Designing a minibinder against a DUF3859 protein

The target is a DUF3859 domain-containing protein from Maritimibacter. The site of interest spans strands bearing aromatic, aliphatic and acidic residues, together with loops and a helical stretch near the C-terminus.

Target sequence: MFPIRALALSLVLAPAPVLAADHVTSPMILEDFGIFCPRESSGQREAPGTERGFIELIEGEVHPDFFGNIVPGTLDISFGIRFMLEPGQGERVVDVVTSHPPMGPTGATEERYDSIVNDFSASISLFTFDDPYEVVLGEWSFAVELDGVEVLRKTFVVVPPDDTLVSPALCRGPSLMM

Starting binder, 72 residues: DDDDLRPYRFNPLLDGGVQVARYSNPANLLKPDSEVILSRAEVKEVIARNGGDLEAVKRDLARRFRARRAAQ

Folding the sequences together gives this model.
Amino acid sequence: MFPIRALALSLVLAPAPVLAADHVTSPMILEDFGIFCPRESSGQREAPGTERGFIELIEGEVHPDFFGNIVPGTLDISFGIRFMLEPGQGERVVDVVTSHPPMGPTGATEERYDSIVNDFSASISLFTFDDPYEVVLGEWSFAVELDGVEVLRKTFVVVPPDDTLVSPALCRGPSLMM
Amino acid sequence: DDDDLRPYRFNPLLDGGVQVARYSNPANLLKPDSEVILSRAEVKEVIARNGGDLEAVKRDLARRFRARRAAQ
Repeated sequence: MFPIRALALSLVLAPAPVLAADHVTSPMILEDFGIFCPRESSGQREAPGTERGFIELIEGEVHPDFFGNIVPGTLDISFGIRFMLEPGQGERVVDVVTSHPPMGPTGATEERYDSIVNDFSASISLFTFDDPYEVVLGEWSFAVELDGVEVLRKTFVVVPPDDTLVSPALCRGPSLMM
Repeated sequence: DDDDLRPYRFNPLLDGGVQVARYSNPANLLKPDSEVILSRAEVKEVIARNGGDLEAVKRDLARRFRARRAAQ
């Protein structure tokens, strides 16, 4: 005698999006984070997981000019993280995952590219507002995945530029005409 | 030394003020140990007083943090 199998039609309620809290987990170190004044890039590298299809390369030691998580939504401002591995970990490859509100004609909410991280100097992951369509107000985050596991998340909020201390004028130092 | 800005973070706020936060544990940058909130008007004064020199502004903000914490 076979029991009658009742086909239960389960309503799969999509959970509301749950924003992961900011965290850092061994062996990752969040060395610094914040807002970076405009700077020139030294080149580009293909990054097919990004809206633009590439990322900018940065030469030299780069540090935030402001260490906050409130980002003025204006062209040429950059923001992001400095991160590295605990001593003894050597050099590893990670994925950097940038999340943001829907951006551009595709409505993309996530961008992903690989990065090299080591235990003797910080790696830097930045987003730069290069085009007006990239200036999307709201909650942004950077996450770092090591072996497919999220080991770092840092959240930022992009706001109208009139609401913050940081502006392109403050970054330029002594005032010069364009 | 008193000009060491490494333990300080200067966090812009939505109302145009600045949170000046101090971190005694560099391994935990997600949560400040102590903070002072400077108003938009105070921040504008600091910027004007230092001629828009970002490093001078940061030093001024850190001095105001220390003065306010010492008054508590």

All structures and outcomes here are computed predictions, not laboratory measurements. Each round mutates the best binder so far, called the parent, and is judged against it. The starting binder has no reliable placement on the target.

1. Could L29Y with K58N cost the binder some of its grip? Its Leu29, in a loop, and Lys58, in helix 2, have no assignable contacts. Result: Yes, the predicted grip loosens, and the parent stays. The variant cannot be placed reliably either, so contacts offer no explanation.

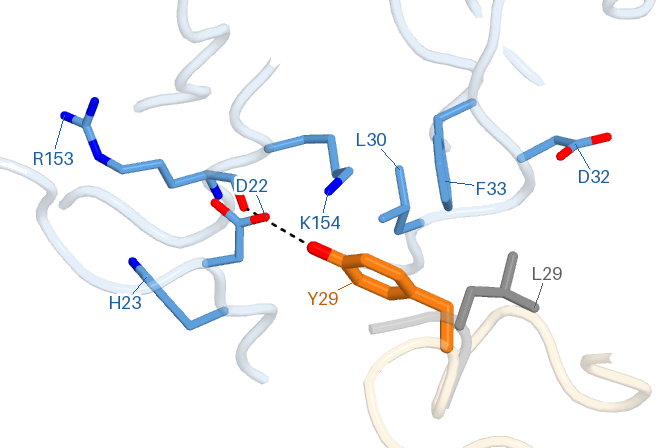
L29Y, with the old side chain gray, the new one orange, and target residues including Leu30, Asp32 and Phe33 blue. These views use one predicted model apiece and draw its polar contacts as dashes; the text follows the consensus of the predictions, so the two can differ.

2. How does N11A with L29I compare with the parent? Neither binder Asn11, in strand 1, nor Leu29 has a defined partner. Result: It is predicted to outperform the parent by far, and both mutations carry forward. The binder now settles on the target, with Ala11 against target Phe67 and Ile29 against target Glu31, Asp32, Phe33 and Phe67. A small nonpolar residue and a branched one plausibly suit this aromatic patch, though their contributions cannot be separated.

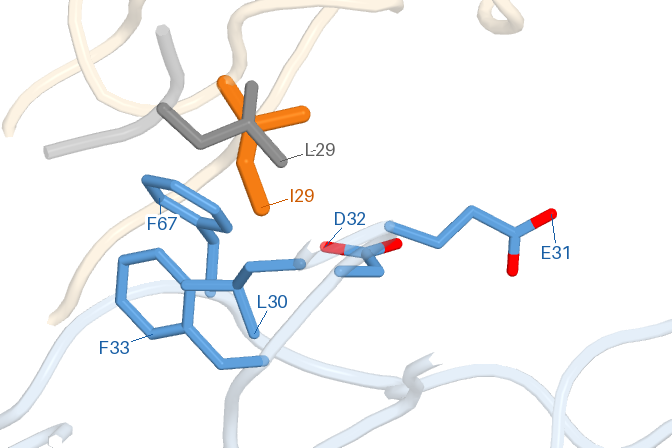
L29I, with target Glu31, Asp32, Phe33 and Phe67.

3. Is the L14Q, K58R variant worth pursuing for binding? The binder's loop residue Leu14 rests on target Ile70 and Val159, and its Lys58 hydrogen-bonds to the backbone of target Asp65. Result: Not for binding, which is predicted to be about the same; the parent stays. Gln14 keeps Val159, leaves Ile70 and hydrogen-bonds to target Asp163. Arg58 retains the backbone bond and adds a salt bridge to Asp65. These polar gains may merely offset lost nonpolar contact.

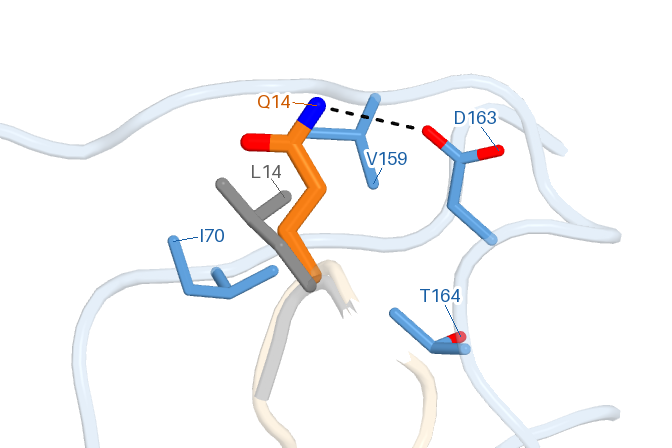
L14Q, with target Ile70, Val159 and Asp163.

4. True or false: I29L with K58A strengthens binding? Binder Ile29 lies against target Glu31 through Phe33 and Phe67, while binder Lys58 bonds to the target's Asp65 backbone. Result: False; predicted binding gets far weaker, and the parent stays. The variant has no dependable bound position. Altered branching at 29, the missing hydrogen-bond donor at 58, or both could be responsible.

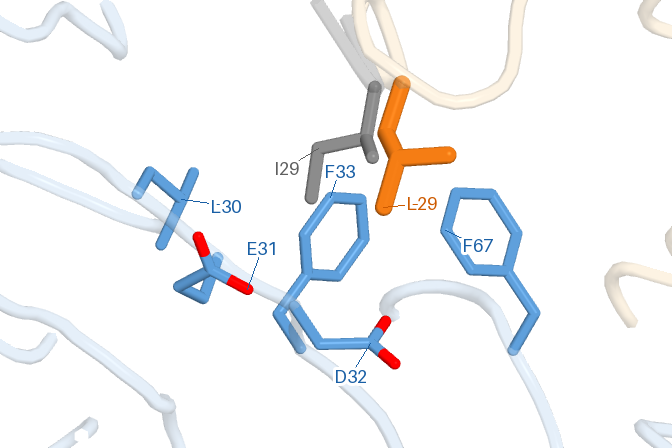
I29L, with target Glu31, Asp32, Phe33 and Phe67.

5. True or false: I29P with K58A would cost some binding? Again, binder Ile29 covers the patch around target Phe33, and binder Lys58 reaches target Asp65. Result: True, much of the predicted binding is lost, and the parent stays. No clear complex emerges. Proline may distort the loop, but K58A, shared with round 4, could account for both outcomes.

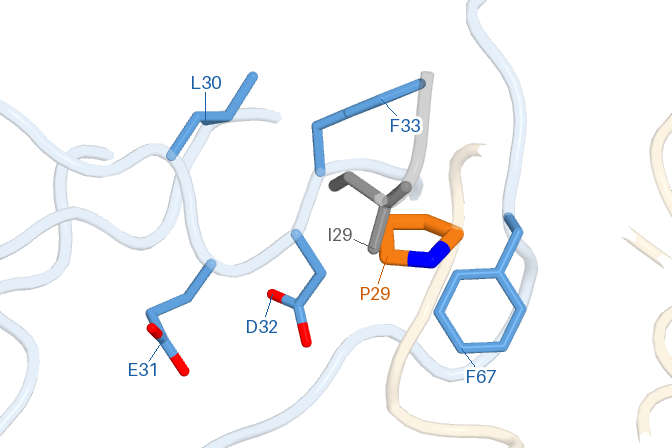
I29P, with target Glu31, Asp32, Phe33 and Phe67.

6. Could D2E with L14P loosen the binder's grip? Its loop residue Asp2 has no lasting contact, and its Leu14 touches target Ile70 and Val159. Result: No, the predicted grip tightens greatly, and both mutations carry forward. Glu2 stays free, and Pro14 keeps only Ile70. Nearby contacts rearrange: binder Val18 moves from target Val166 to Leu165, binder Arg40 and Ile47 meet target Thr164, and binder Gly16 loses a backbone bond to target Asp163. Proline may stiffen the loop in a useful shape, although its effect is not isolated.

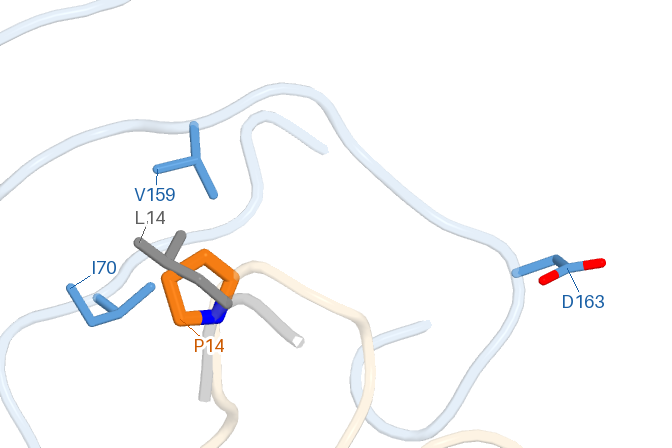
L14P, with target Ile70, Val159 and Asp163.

7. How does K44Y with K58N measure up to the parent? Binder Lys44, in helix 1, leans on target Thr164, and binder Lys58 bonds to the target's Asp65 backbone. Result: It is predicted to fall far short, and the parent stays. Its placement becomes uncertain. Tyrosine may crowd the target loop, or asparagine may be too short to reach Asp65.

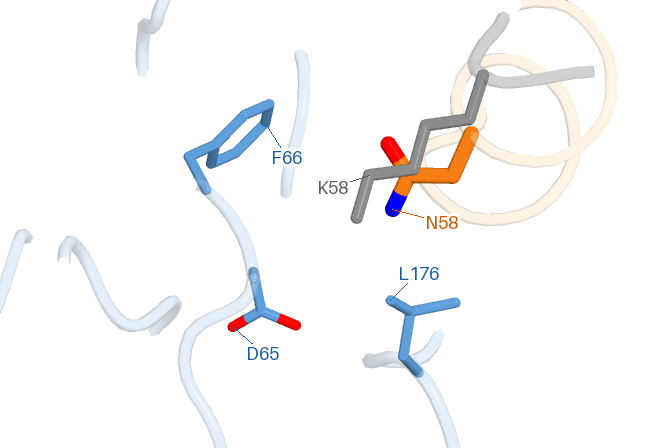
K58N, with target Asp65, Phe66 and Leu176.

8. Is the L13V, I29N variant worth pursuing? Binder Leu13, in strand 1, grazes target Ile70, and binder Ile29 sits against target Phe33 and Phe67. Result: No, it is predicted to bind worse, and the parent stays. Val13 only brushes target Ile70 and Asp163, and Asn29 holds no stable contact. A polar amide probably suits the aromatic patch poorly, though contacts also shift elsewhere, with binder Pro12 leaving target Ile35.

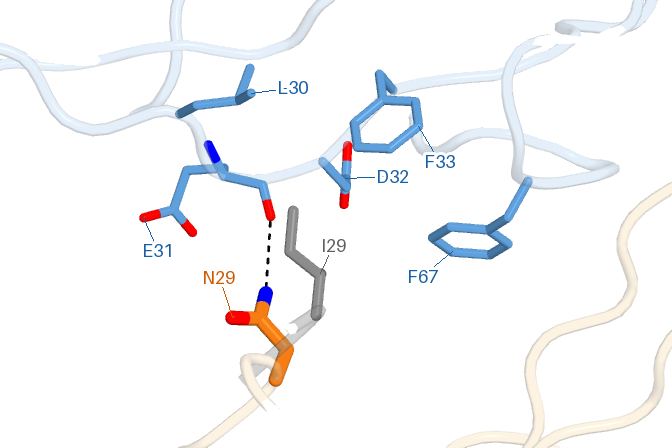
I29N, with target Asp32, Phe33 and Phe67.

9. True or false: L54A with V57I improves binding? In binder helix 2, Leu54 nestles against target Phe66 and Leu170, while Val57 lightly touches target Leu165 and Leu170. Result: False; computed binding is much weaker, and the parent stays. The binder no longer docks convincingly. Alanine probably cannot bridge Phe66 and Leu170, and the larger isoleucine may crowd its neighbours.

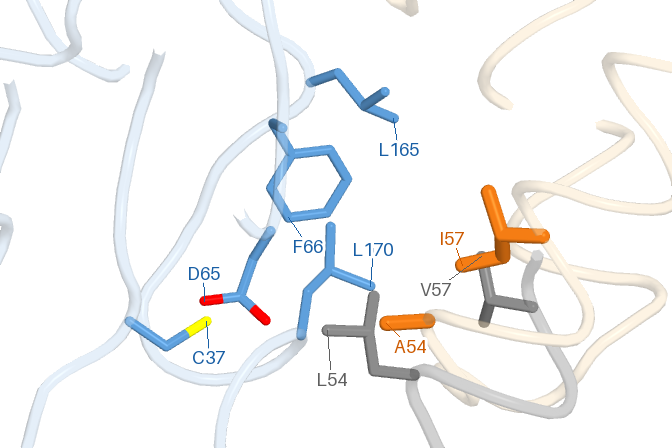
L54A and V57I, with target Phe66, Leu165 and Leu170.

10. True or false: P12F with L61M would sacrifice some binding? Binder Pro12, in strand 1, fits against target Ile35 and Val166; binder Leu61, in helix 2, skims target Leu165. Result: True, predicted binding drops sharply, and the parent stays. There is no trustworthy bound structure. Both replacements are nonpolar, so size or shape is the likelier problem, perhaps a phenyl ring too large for proline's space.

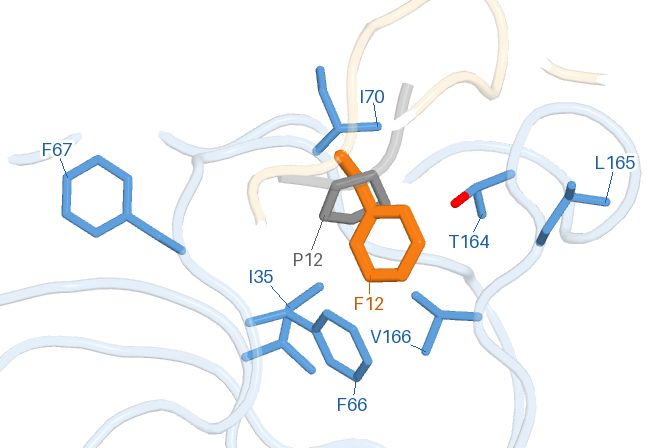
P12F, with target Ile35, Phe66, Phe67 and Val166.

11. Could R9E with R40K weaken the binder's hold? Its Arg9, in strand 1, forms a salt bridge with target Asp32 and lies on target Phe67; its Arg40, in helix 1, touches target Thr164. Result: Yes, the modelled hold weakens greatly, and the parent stays. Glu9 keeps Phe67 but brings a negative charge close to Asp32. Lys40 keeps Thr164 and gains a salt bridge to target Asp162, so the charge reversal at 9 is the likelier cause.

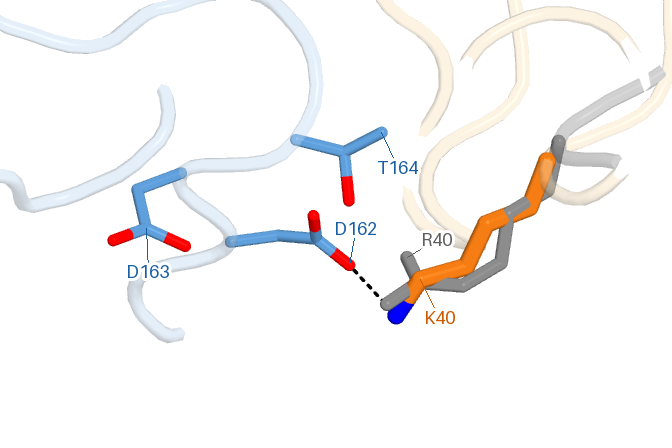
R40K, with target Asp162, Asp163 and Thr164.

12. How does A11G with L54V compare with the parent? Binder Ala11 rests on target Phe67, and binder Leu54 on target Phe66 and Leu170. Result: It is predicted to underperform by a wide margin, and the parent stays. Gly11 scarcely reaches Phe67, and Val54 keeps Leu170 but loses Phe66. Both shorter residues withdraw from the target's adjacent phenylalanines, which probably outweighs the contacts gained elsewhere.

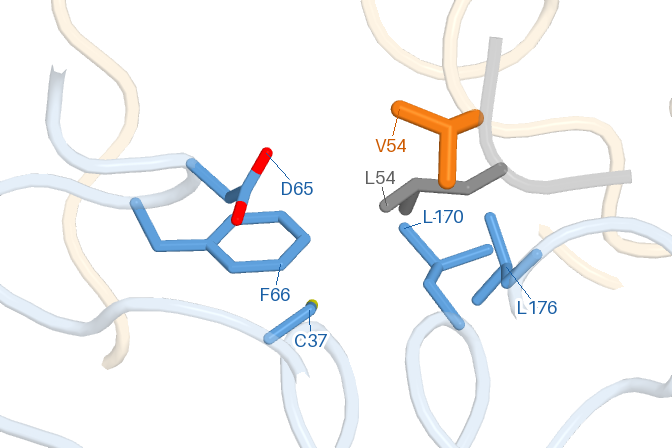
L54V, with target Phe66 and Leu170.

13. Is the G16A, K58G variant worth taking further? Binder Gly16, in strand 2, just reaches target Asp162 and Thr164, and binder Lys58 bonds to the target's Asp65 backbone. Result: No, it is expected to bind far worse, and the parent stays. Its position on the target is unresolved. A methyl group may not fit at 16, while glycine at 58 gives up the hydrogen bond and may destabilize the helix.

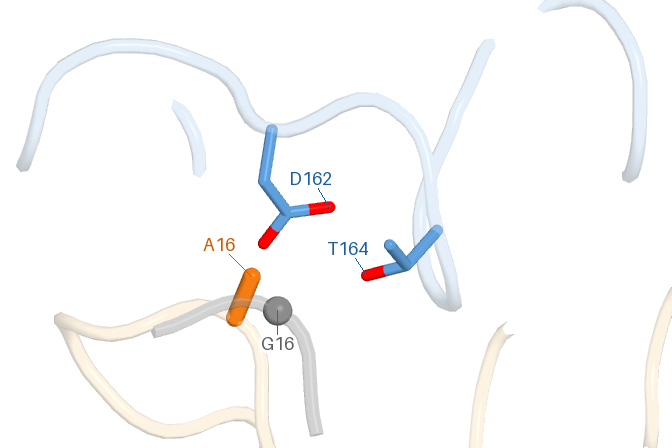
G16A, with target Asp162 and Thr164.

14. True or false: L54G with K58A strengthens binding? Binder Leu54 and Lys58 link helix 2 to target Phe66, Leu170 and the Asp65 backbone. Result: False; predicted binding is far weaker, and the parent stays. No reliable docking remains. Trimming both side chains probably removes much of this helix's attachment.

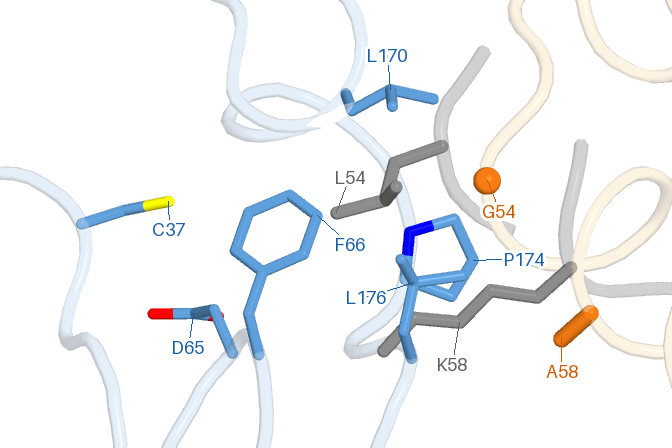
L54G and K58A, with target Asp65, Phe66 and Leu170.

15. True or false: P12G with K58E would cost some binding? Binder Pro12 contacts target Ile35 and Val166, and binder Lys58 donates its hydrogen bond to target Asp65. Result: True, the predicted loss is large, and the parent stays. The complex is again poorly defined. Glycine may leave a gap and loosen the strand, while glutamate cannot donate the bond and may repel Asp65.

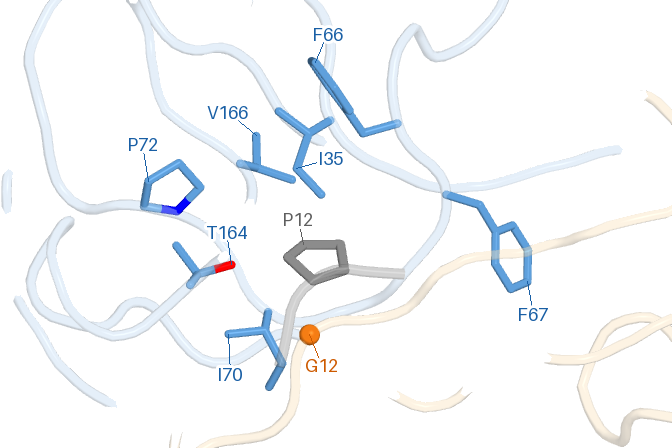
P12G, with target Ile35, Phe66 and Val166.

16. Could P7Y with L30Y cost the binder some grip? Its loop residues Pro7 and Leu30 make no persistent target contact. Result: No, the predicted grip tightens, and both mutations carry forward. Tyr7 remains free, Tyr30 brushes the target's Val24 and Leu30, and binder Ile29 regains target Glu31. Tyr30 may help seat the loop, but such small changes explain the gain only partly, and Tyr7 could contribute indirectly.

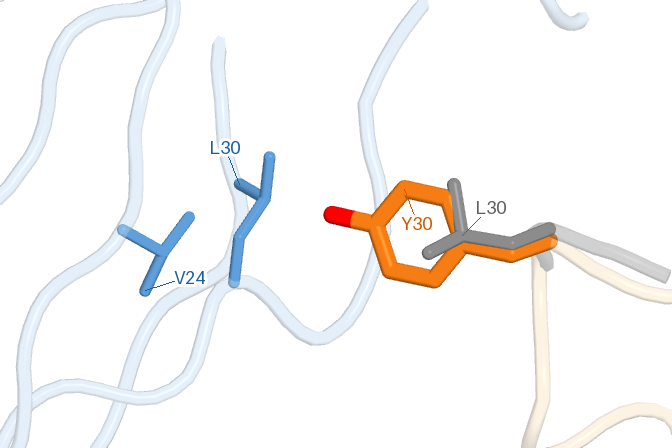
L30Y, with target Val24 and Leu30.

The best design overall comes from round 16. It carries D2E, P7Y, N11A, L14P, L29I and L30Y, has a confidently modelled interface, and is predicted to bind far better than the start.

Final binder: DEDDLRYYRFAPLPDGGVQVARYSNPANIYKPDSEVILSRAEVKEVIARNGGDLEAVKRDLARRFRARRAAQ

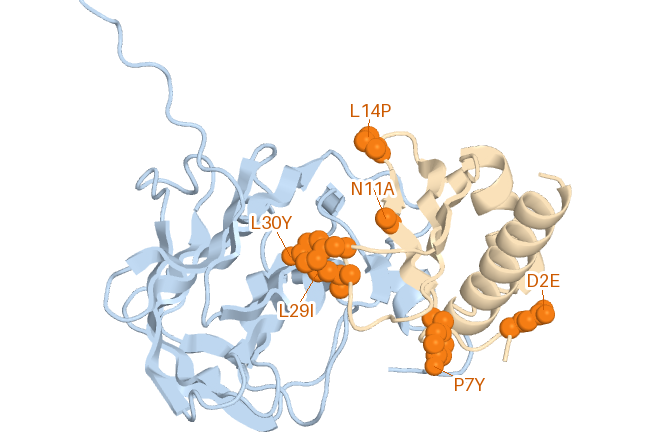
The final complex, with the target pale blue, the binder pale orange, and side chains that differ from the start as orange spheres.

The predictions favor close nonpolar packing around the target's phenylalanines. On the binder, that means a small alanine at 11 against Phe67, isoleucine at 29 against Phe33 and Phe67, a compact proline at 12 among target Ile35, Phe66 and Val166, and a leucine at 54 long enough to span target Phe66 and Leu170. Binder Pro14 covers target Ile70, while binder Val18, Val43 and Leu61 surround target Leu165.

They also favor positive side chains facing the target's acids: binder Arg9 pairs with Asp32, Arg40 with Asp162, and Lys58 bonds to the Asp65 backbone, a role arginine also appears to fill. The binder's backbone adds hydrogen bonds from Phe10 to target Phe67 and from Gly16 to target Asp162.

Because mutations come in pairs, each positional preference is an inference. With that caution, the predictions argue against negative charge at binder positions 9 or 58, short side chains at 54 or 58, glycine at 11 or 12, a bulky ring at 12, and leucine, proline or asparagine in place of Ile29.